# Fitting a nanobody to the strands of an acylphosphatase

An exposed β-sheet is an awkward surface to bind, because greasy and charged side chains lie side by side on it. On this face of an acylphosphatase from an Erysipelotrichaceae bacterium, leucine, isoleucine and methionine sit among glutamines, acids and lysines. A binder has to cover the hydrocarbon without stripping water from polar groups and leaving them unpaired.

Target sequence: MENNIRYLMIAQGRVQRVGFRNYCRLYALKNNITGSVKNLDNDMVQIEAQGTKENLDKFIKAIKLGNMFIRVDDLSFKKIPLKENEKNFITIY

Starting nanobody: QVQLQESGGGLVQPGGSLRLSCAASGSISSFHFLGWYRQPPGKQREWVATIFISGSTYYADSVKGRFAISRDNAKNTVYLQMNDLKPEDTAVYYCNATRNGRESWGQGTQVTVSS

Here is the predicted structure of the unmutated complex.
């Protein structure tokens, strides 16, 4: 029986204007994560991610790793209530 | 480090309202998560509400629709508006602030709901 967890995460670093939101969507798809990603006005990025503990751990590892252009200096997150019937990982503008 | 001090607790009848305040000794505008927890008599501390730096708010099921968290960055203050209070809301209420994985906790304020 699967137990889903939902996190809200705040990413800081070189995370805006470097493809990070698309990077999050790609790794969310890869790891069966539903949720959303949104640029904030303060150069941070907010991510909501829902899935199994195992898949969330893989997702978090991937987004912390980044690439040549994406540098995550801090990723702070907290568990939040589950969202029912969420099927996709979307960008919120 | 920021210091947090709760106020606004007290004795109230069922169905009543209280507004808790949490005054911070410094700026709260950069804190990723601000929230309220409570510890009922003889029980473990439990989560009540969180407001994120984005302005998003989340609530425990037991208080959803009755409690509202808000923040005033200019006053460095977090609020918890508690409406339609029930005896099971009796607890010490704690303010919490989190930045970069580091938490700050207040000393607590007692809320007692009794007829």
């Amino acid at each position: 029986m699967e137990n889903n967890i939902r996190y809200l995460m705040i990413a800081q670093g070189r995370v805006q204007r470097v493809g990070f939101r698309n990077y999050c969507r790609l790794y969310a798809l890869k790891n069966n994560i539903t949720g959303s990603v949104k640029n904030l006005d303060n150069d941070m990025v907010q991510i909501e991610a829902q899935g199994t503990k195992e898949n969330l751990d893989k997702f978090i590892k991937a987004i912390k790793l980044g690439n040549m252009f994406i540098r995550v200096d801090d990723l702070s997150f907290k568990k939040i209530p589950l969202k029912e019937n969420e099927k996709n990982f979307i960008t919120i503008y | 480090q920021v210091q947090l001090q709760e106020s606004g607790g007290g004795l109230v009848q069922p169905g009543g309202s209280l507004r808790l305040s949490c005054a911070a000794s410094g700026s709260i505008s950069s804190f990723h998560f601000l929230g309220w927890y409570r510890q009922p008599p003889g029980k473990q501390r439990e989560w009540v509400a969180t407001i994120f730096i984005s302005g998003s708010t989340y609530y425990a099921d037991s208080v959803k629709g009755r409690f509202a968290i808000s923040r005033d960055n200019a006053k460095n203050t977090v609020y918890l508006q508690m409406n339609d209070l029930k005896p099971e809301d009796t607890a010490v209420y704690y303010c919490n602030a989190t930045r970069n994985g580091r938490e700050s906790w207040g000393q607590g304020t007692q809320v007692t709901v009794s007829s």

The structures and the effects on binding were computed, not measured, with each verdict reflecting how a structure prediction model rated the interface. Residues are numbered sequentially along each chain, not by an antibody scheme.

In the starting model, the binder's CDR1 lay across the strands, with H32 on target I10, M44 and S76, and F33 on target S76, F77 and K78. CDR2 covered target L8, L40 and I80 and hydrogen-bonded to Q46 and E48, while CDR3 reached target D74.

## 1. S56A/N100D

The first mutant, S56A in CDR2 with N100D in CDR3, was predicted to be neutral and was not kept. Binder position 56 only grazed the target as either serine or alanine. Binder N100 had rested against target D74, so the aspartate put two negative charges close together. That is usually unfavorable, but the pair of edits showed no clear net cost.

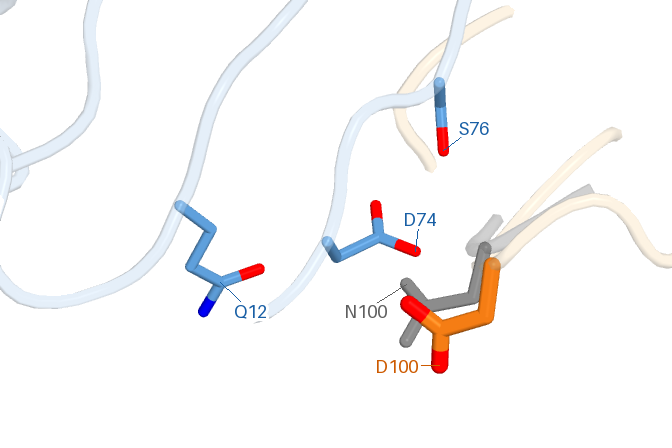
N100D beside target Q12, D74 and S76, with the old side chain in gray, the new one in orange and target residues in blue. In every panel, a dashed line is a polar contact in that particular model; the text goes by what most predictions agree on, which may be fewer bonds.

## 2. F33V/F52I

Replacing two phenylalanines, through F33V in CDR1 and F52I in CDR2, was predicted to be strongly deleterious. Binder F33 had lain along target S76 to K78, and F52 against target L8, K78 and I80. The mutant could not be placed reliably on the target. Smaller, branched side chains may have covered the strands poorly, though either edit could have been responsible.

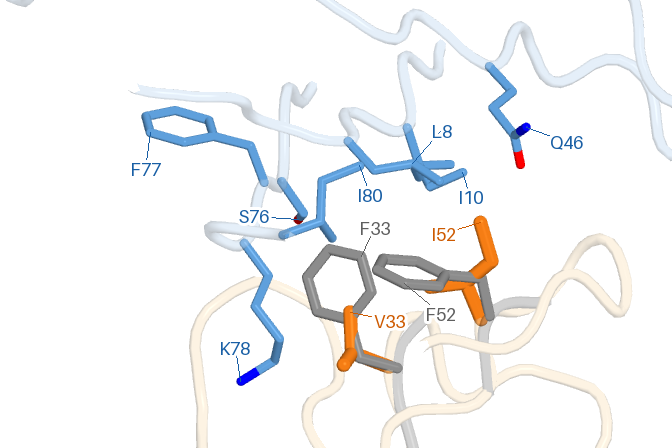
F33V/F52I laid onto the earlier design's pose, near target L8, S76, F77, K78 and I80.

## 3. T50Y/I53E

The CDR2 pair T50Y/I53E was predicted to be highly deleterious. Binder T50 had touched target K78, and I53 had sat on the hydrophobic side chains of target I10 and M44. No trustworthy binding arrangement emerged for the mutant. A carboxylate suits that greasy patch poorly and a tyrosine needs much more room than a threonine, so both edits were plausible causes.

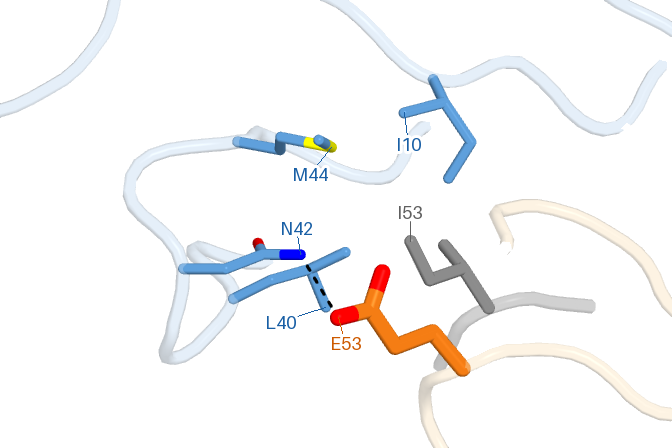
I53E with target I10, L40, N42 and M44.

## 4. F33Y/S54D

F33Y in CDR1, combined with S54D in CDR2, was predicted to be deleterious by a wide margin. Binder S54 had leaned on target L40 and hydrogen-bonded to Q46. Aspartate would bring a charge next to that leucine, while tyrosine would add a hydroxyl to the ring lying on target S76 to K78. The modelled complex was too uncertain to show which mattered.

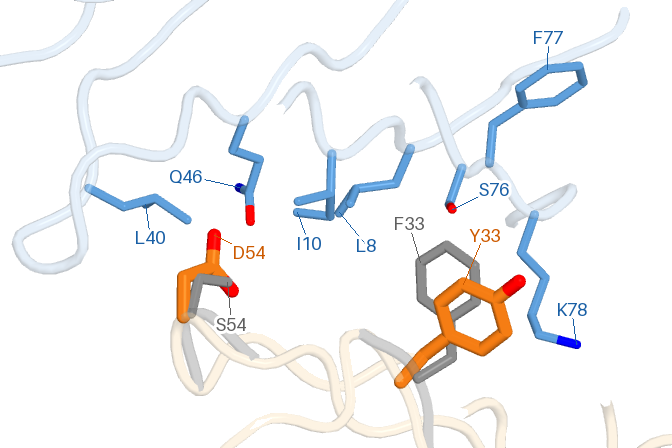
F33Y/S54D laid onto the earlier design's pose, near target L40, Q46, S76, F77 and K78.

## 5. F52A/S56T

F52A/S56T, both in CDR2, was predicted to be strongly beneficial, and the mutant became the best design so far. Binder A52 gave up the ring's packing on target L8, K78 and I80 and merely brushed L8 and Q46. T56, like the serine before it, only skimmed target Q46.

The new contacts appeared in CDR1, where binder F33 now reached target L8 and I10. One reading is that removing a bulky neighbor let F33 settle onto the sheet, although the two edits were not tested separately.

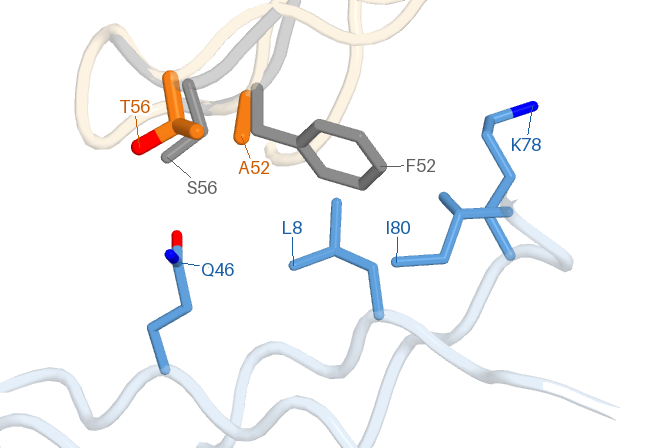
F52A/S56T with target L8, Q46, K78 and I80.

## 6. Y58N/Y59N

Changing adjacent CDR2 tyrosines with Y58N/Y59N was predicted to be severely deleterious. Binder Y58 had packed against target L8, E48 and I80 and hydrogen-bonded to E48, whereas Y59 hardly reached target P81. The mutant had no dependable pose. Losing Y58 seemed the likelier cause, since asparagine has neither its reach nor its broad ring.

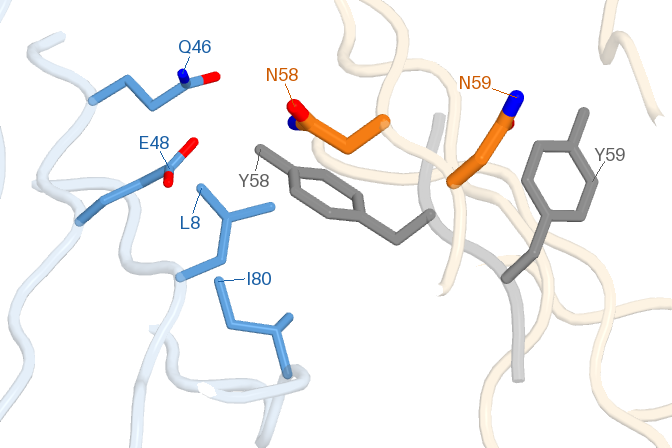
Y58N/Y59N with target L8, Q46, E48 and I80.

## 7. S29A/G101L

S29A in CDR1 with G101L in CDR3 was predicted to be beneficial, and both edits were carried forward. Neither new side chain held a steady contact with the target, although binder G101 had grazed target D74 and S76.

Nearby, binder R99 gained a hydrogen bond to target Q12 and a salt bridge with D74, and binder N100 also hydrogen-bonded to D74. Binder H32 lost its packing on target M44. Replacing a flexible glycine may have favored a better CDR3 shape, but a contribution from S29A could not be excluded.

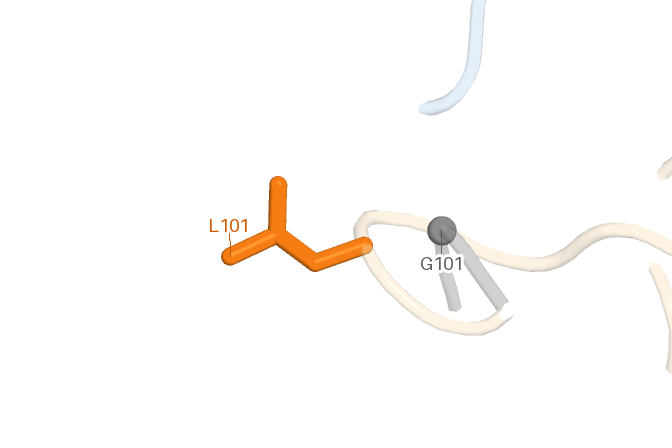
G101L, with no target residue close enough to be drawn.

## 8. T57I

The single CDR2 edit T57I was predicted to be beneficial and joined the best design so far. Position 57 had no lasting contact with the target before or after. Elsewhere, binder T56 gained a hydrogen bond to target Q46, Y58 packed against target P81, and N96 hydrogen-bonded to target K78, which binder T50 no longer leaned on. The effect was presumably indirect, perhaps a small shift in how CDR2 was seated.

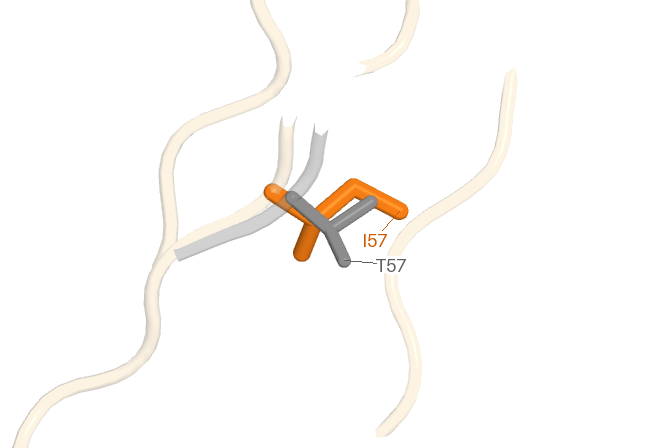
T57I, with no target residue near enough to appear.

## 9. S54P/N100Y

S54P in CDR2 plus N100Y in CDR3 was predicted to be strongly deleterious. By this stage binder N100 was hydrogen-bonded to target D74 and the backbone of L75, and through its own backbone to target S76. Tyrosine would struggle to copy that compact geometry, and proline lacks the hydroxyl that S54 could offer target Q46. With no reliable pose for the mutant, both explanations remained inferences.

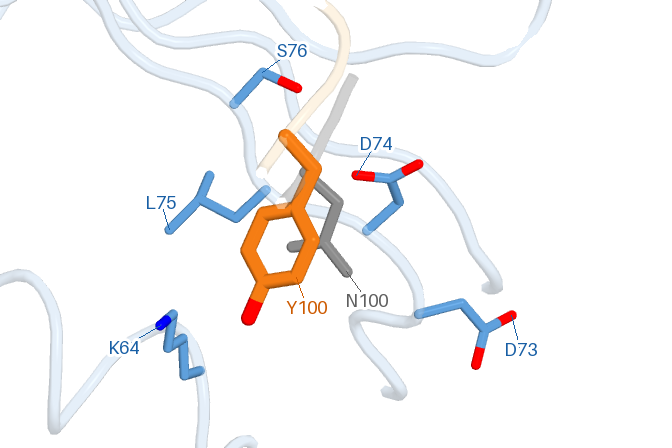
N100Y with target K64, D73, D74, L75 and S76.

## 10. F33Y/Y58R

The mutant carrying F33Y in CDR1 and Y58R in CDR2 was predicted to be highly deleterious. Binder F33 had spanned target L8 to I10 and S76 to K78, while Y58 had covered target L8, E48, I80 and P81. The mutant found no convincing placement. Adding polarity at both packing sites may have been too costly, but the edits' shares could not be separated.

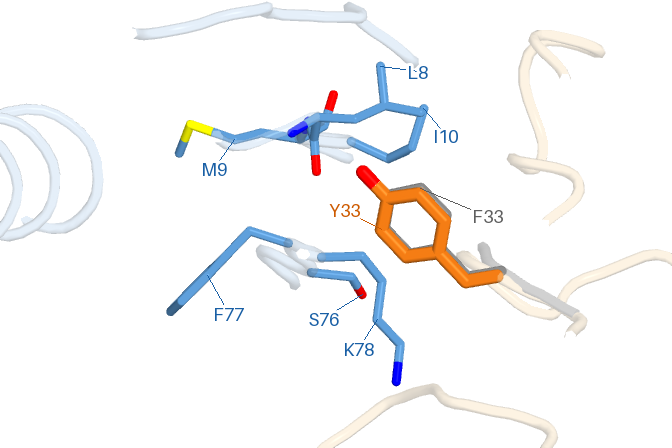
F33Y laid onto the earlier design's pose, among target L8, M9, I10, S76, F77 and K78.

## 11. T56S

T56S, which restored the original CDR2 serine, was predicted to be deleterious. The serine kept the hydrogen bond to target Q46 but lost threonine's packing on target L8, and binder Y58 came away from target P81. The two side chains differ by only a methyl group, which suggested that this small hydrophobic contact was useful.

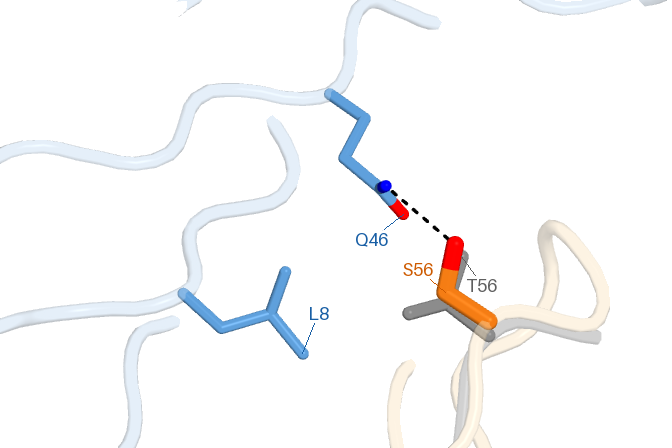
T56S with target L8 and Q46.

## 12. F33I/T56R

F33I in CDR1 together with T56R in CDR2 was predicted to be neutral, leaving the best design so far unchanged. Binder I33 still packed against target L8 and S76 to K78, though not M9 or I10. R56 traded threonine's contacts for a salt bridge with target E48. Binder A52 gained packing on target L8, while Y58 lost target P81 and N96 lost its bond to target K78. The gains may have offset the losses, so neither edit was shown to be harmless alone.

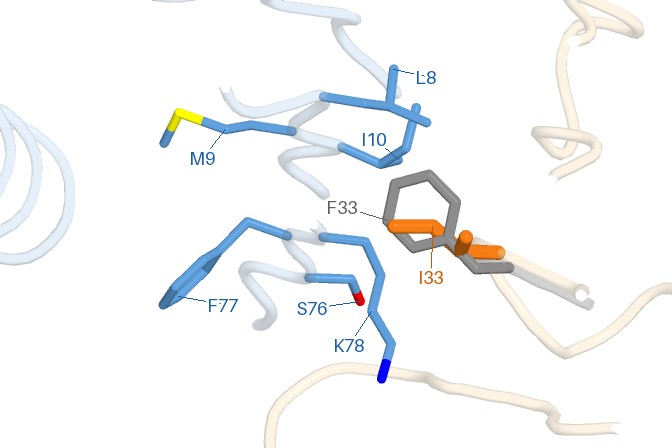
F33I with target L8, M9, I10, S76, F77 and K78.

## 13. T98A/R99L

In CDR3, T98A/R99L was predicted to be neutral and was set aside. Binder T98 had packed and hydrogen-bonded against target K78, which alanine scarcely reached. L99 rested on target D74 but gave up arginine's salt bridge there and its hydrogen bond to target Q12. Binder N100 also lost its bond to the backbone of target L75. These polar links may have been worth little overall because water competes for the same groups.

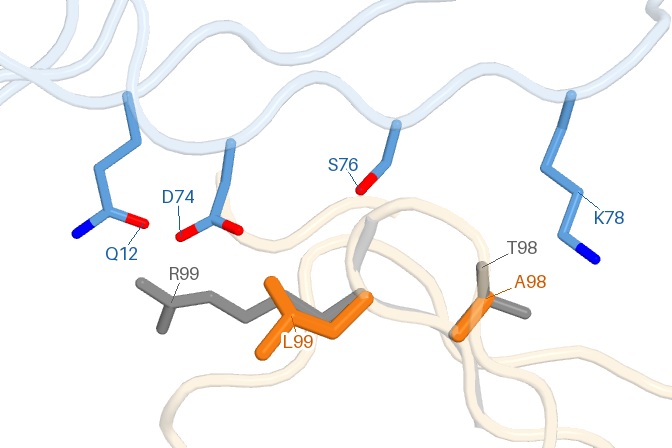
T98A/R99L with target Q12, D74, S76 and K78.

## 14. H32I/E103Y

Pairing H32I in CDR1 with E103Y in CDR3 was predicted to be strongly deleterious. Binder I32 packed against target I10, M44 and S76 but could not replace histidine's hydrogen bonds to Q12 and S76. Y103 lost glutamate's salt bridge with target K78 and made no steady contact instead.

The losses spread, as binder F33 left target M9 and I10, and binder I53 also left I10. One or both of the original polar residues may have helped hold the hydrophobic ones in place.

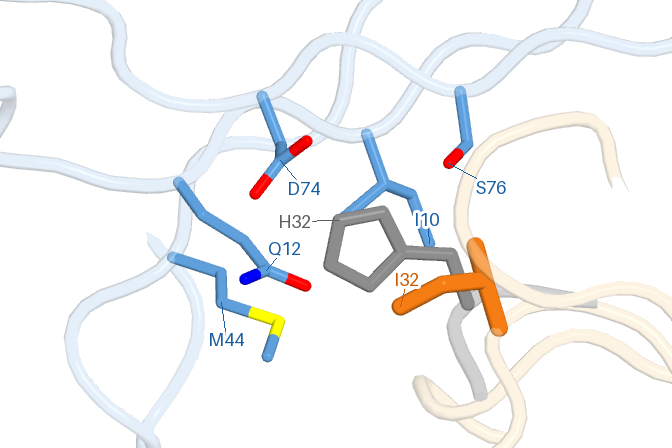
H32I with target I10, Q12, M44, D74 and S76.

## 15. T98S/R99I

The CDR3 mutant T98S/R99I was predicted to be neutral and was not adopted. Binder S98 only brushed target K78, and I99 lightly touched target Q12 and S76, with the salt bridge to D74 gone. Binder N100 lost its bond to the backbone of target L75, while H32 regained target M44. Once more, the polar contacts of positions 98 and 99 looked dispensable.

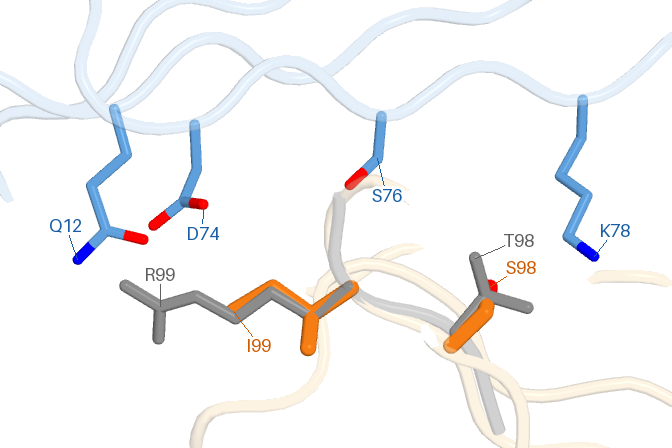
T98S/R99I with target Q12, D74, S76 and K78.

## 16. S30R

S30R in CDR1 was predicted to be neutral, so the serine stayed. Neither side chain engaged the target consistently, and the added positive charge apparently found no partner.

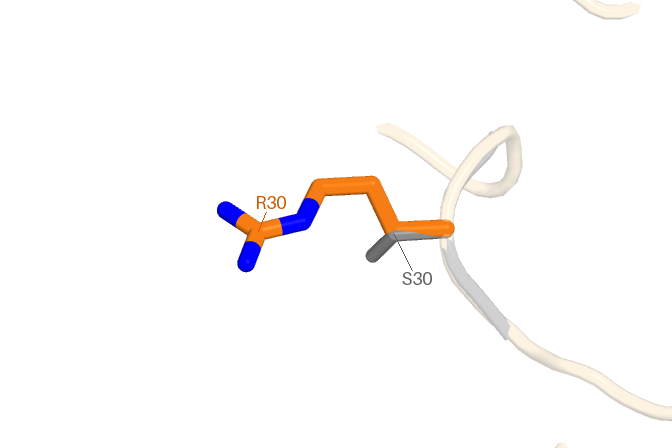
S30R, with no target residue within drawing distance.

## 17. F33Y

On its own, the CDR1 edit F33Y was predicted to be strongly deleterious. The tyrosine kept most of the ring's packing, apart from target M9, and added hydrogen bonds to target S76 and the backbones of L8, S76 and F77. Binder T50 also regained target K78. However, binder H32 lost its packing on target S76, Y58 left target P81, and N96 lost its bond to target K78.

Making room for the hydroxyl probably disturbed the wider fit by more than its hydrogen bonds repaid. The same edit may have contributed to the outcomes of mutants 4 and 10.

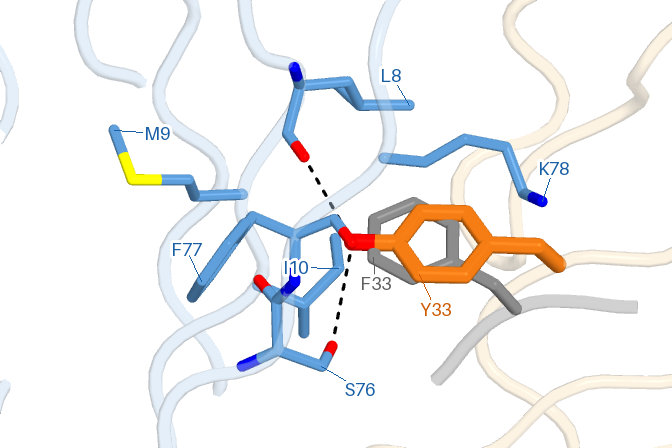
F33Y with target L8, M9, I10, S76, F77 and K78.

## The best design and what this target wants

The best design overall was mutant 8, carrying S29A/F52A/S56T/T57I/G101L. Together these edits were predicted to be strongly beneficial relative to the start, and the interface was modelled with confidence.

Final sequence: QVQLQESGGGLVQPGGSLRLSCAASGSIASFHFLGWYRQPPGKQREWVATIAISGTIYYADSVKGRFAISRDNAKNTVYLQMNDLKPEDTAVYYCNATRNLRESWGQGTQVTVSS

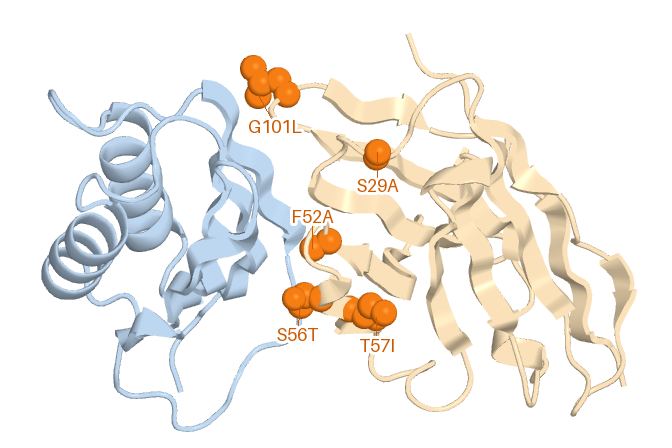
The whole final complex, with the target in pale blue, the binder in pale orange and side chains that differ from the start as orange spheres.

The predictions favor hydrophobic cover across the strands: phenylalanine at binder position 33 over target L8 to I10 and S76 to K78, isoleucine at 53 on target I10 and M44, and tyrosine at 58 spanning target L8, E48, I80 and P81. Beside these, they favor a small alanine at 52 paired with threonine at 56, which serves both target L8 and Q46. Isoleucine at 57 and the combination of A29 and L101 appeared to help the binder without steady target contacts of their own.

Around that core, the predictions favor keeping compact hydrogen-bonding residues: binder H32 for target Q12 and S76, S54 for target Q46, and N100 for target D74 to S76, along with the acidic E103 opposite target K78. The evidence for these, as for positions 53 and 58, came from paired edits. Binder positions 30, 98 and 99 tolerated the replacements tried.

The clearest thing to avoid in these models is a hydroxyl on the ring at position 33. They also disfavor trimming T56 to serine and, less certainly, placing acids at 53 or 54 or giving up the ring at 58. On this surface, an extra hydrogen bond is not expected to help if it unsettles the packing around it.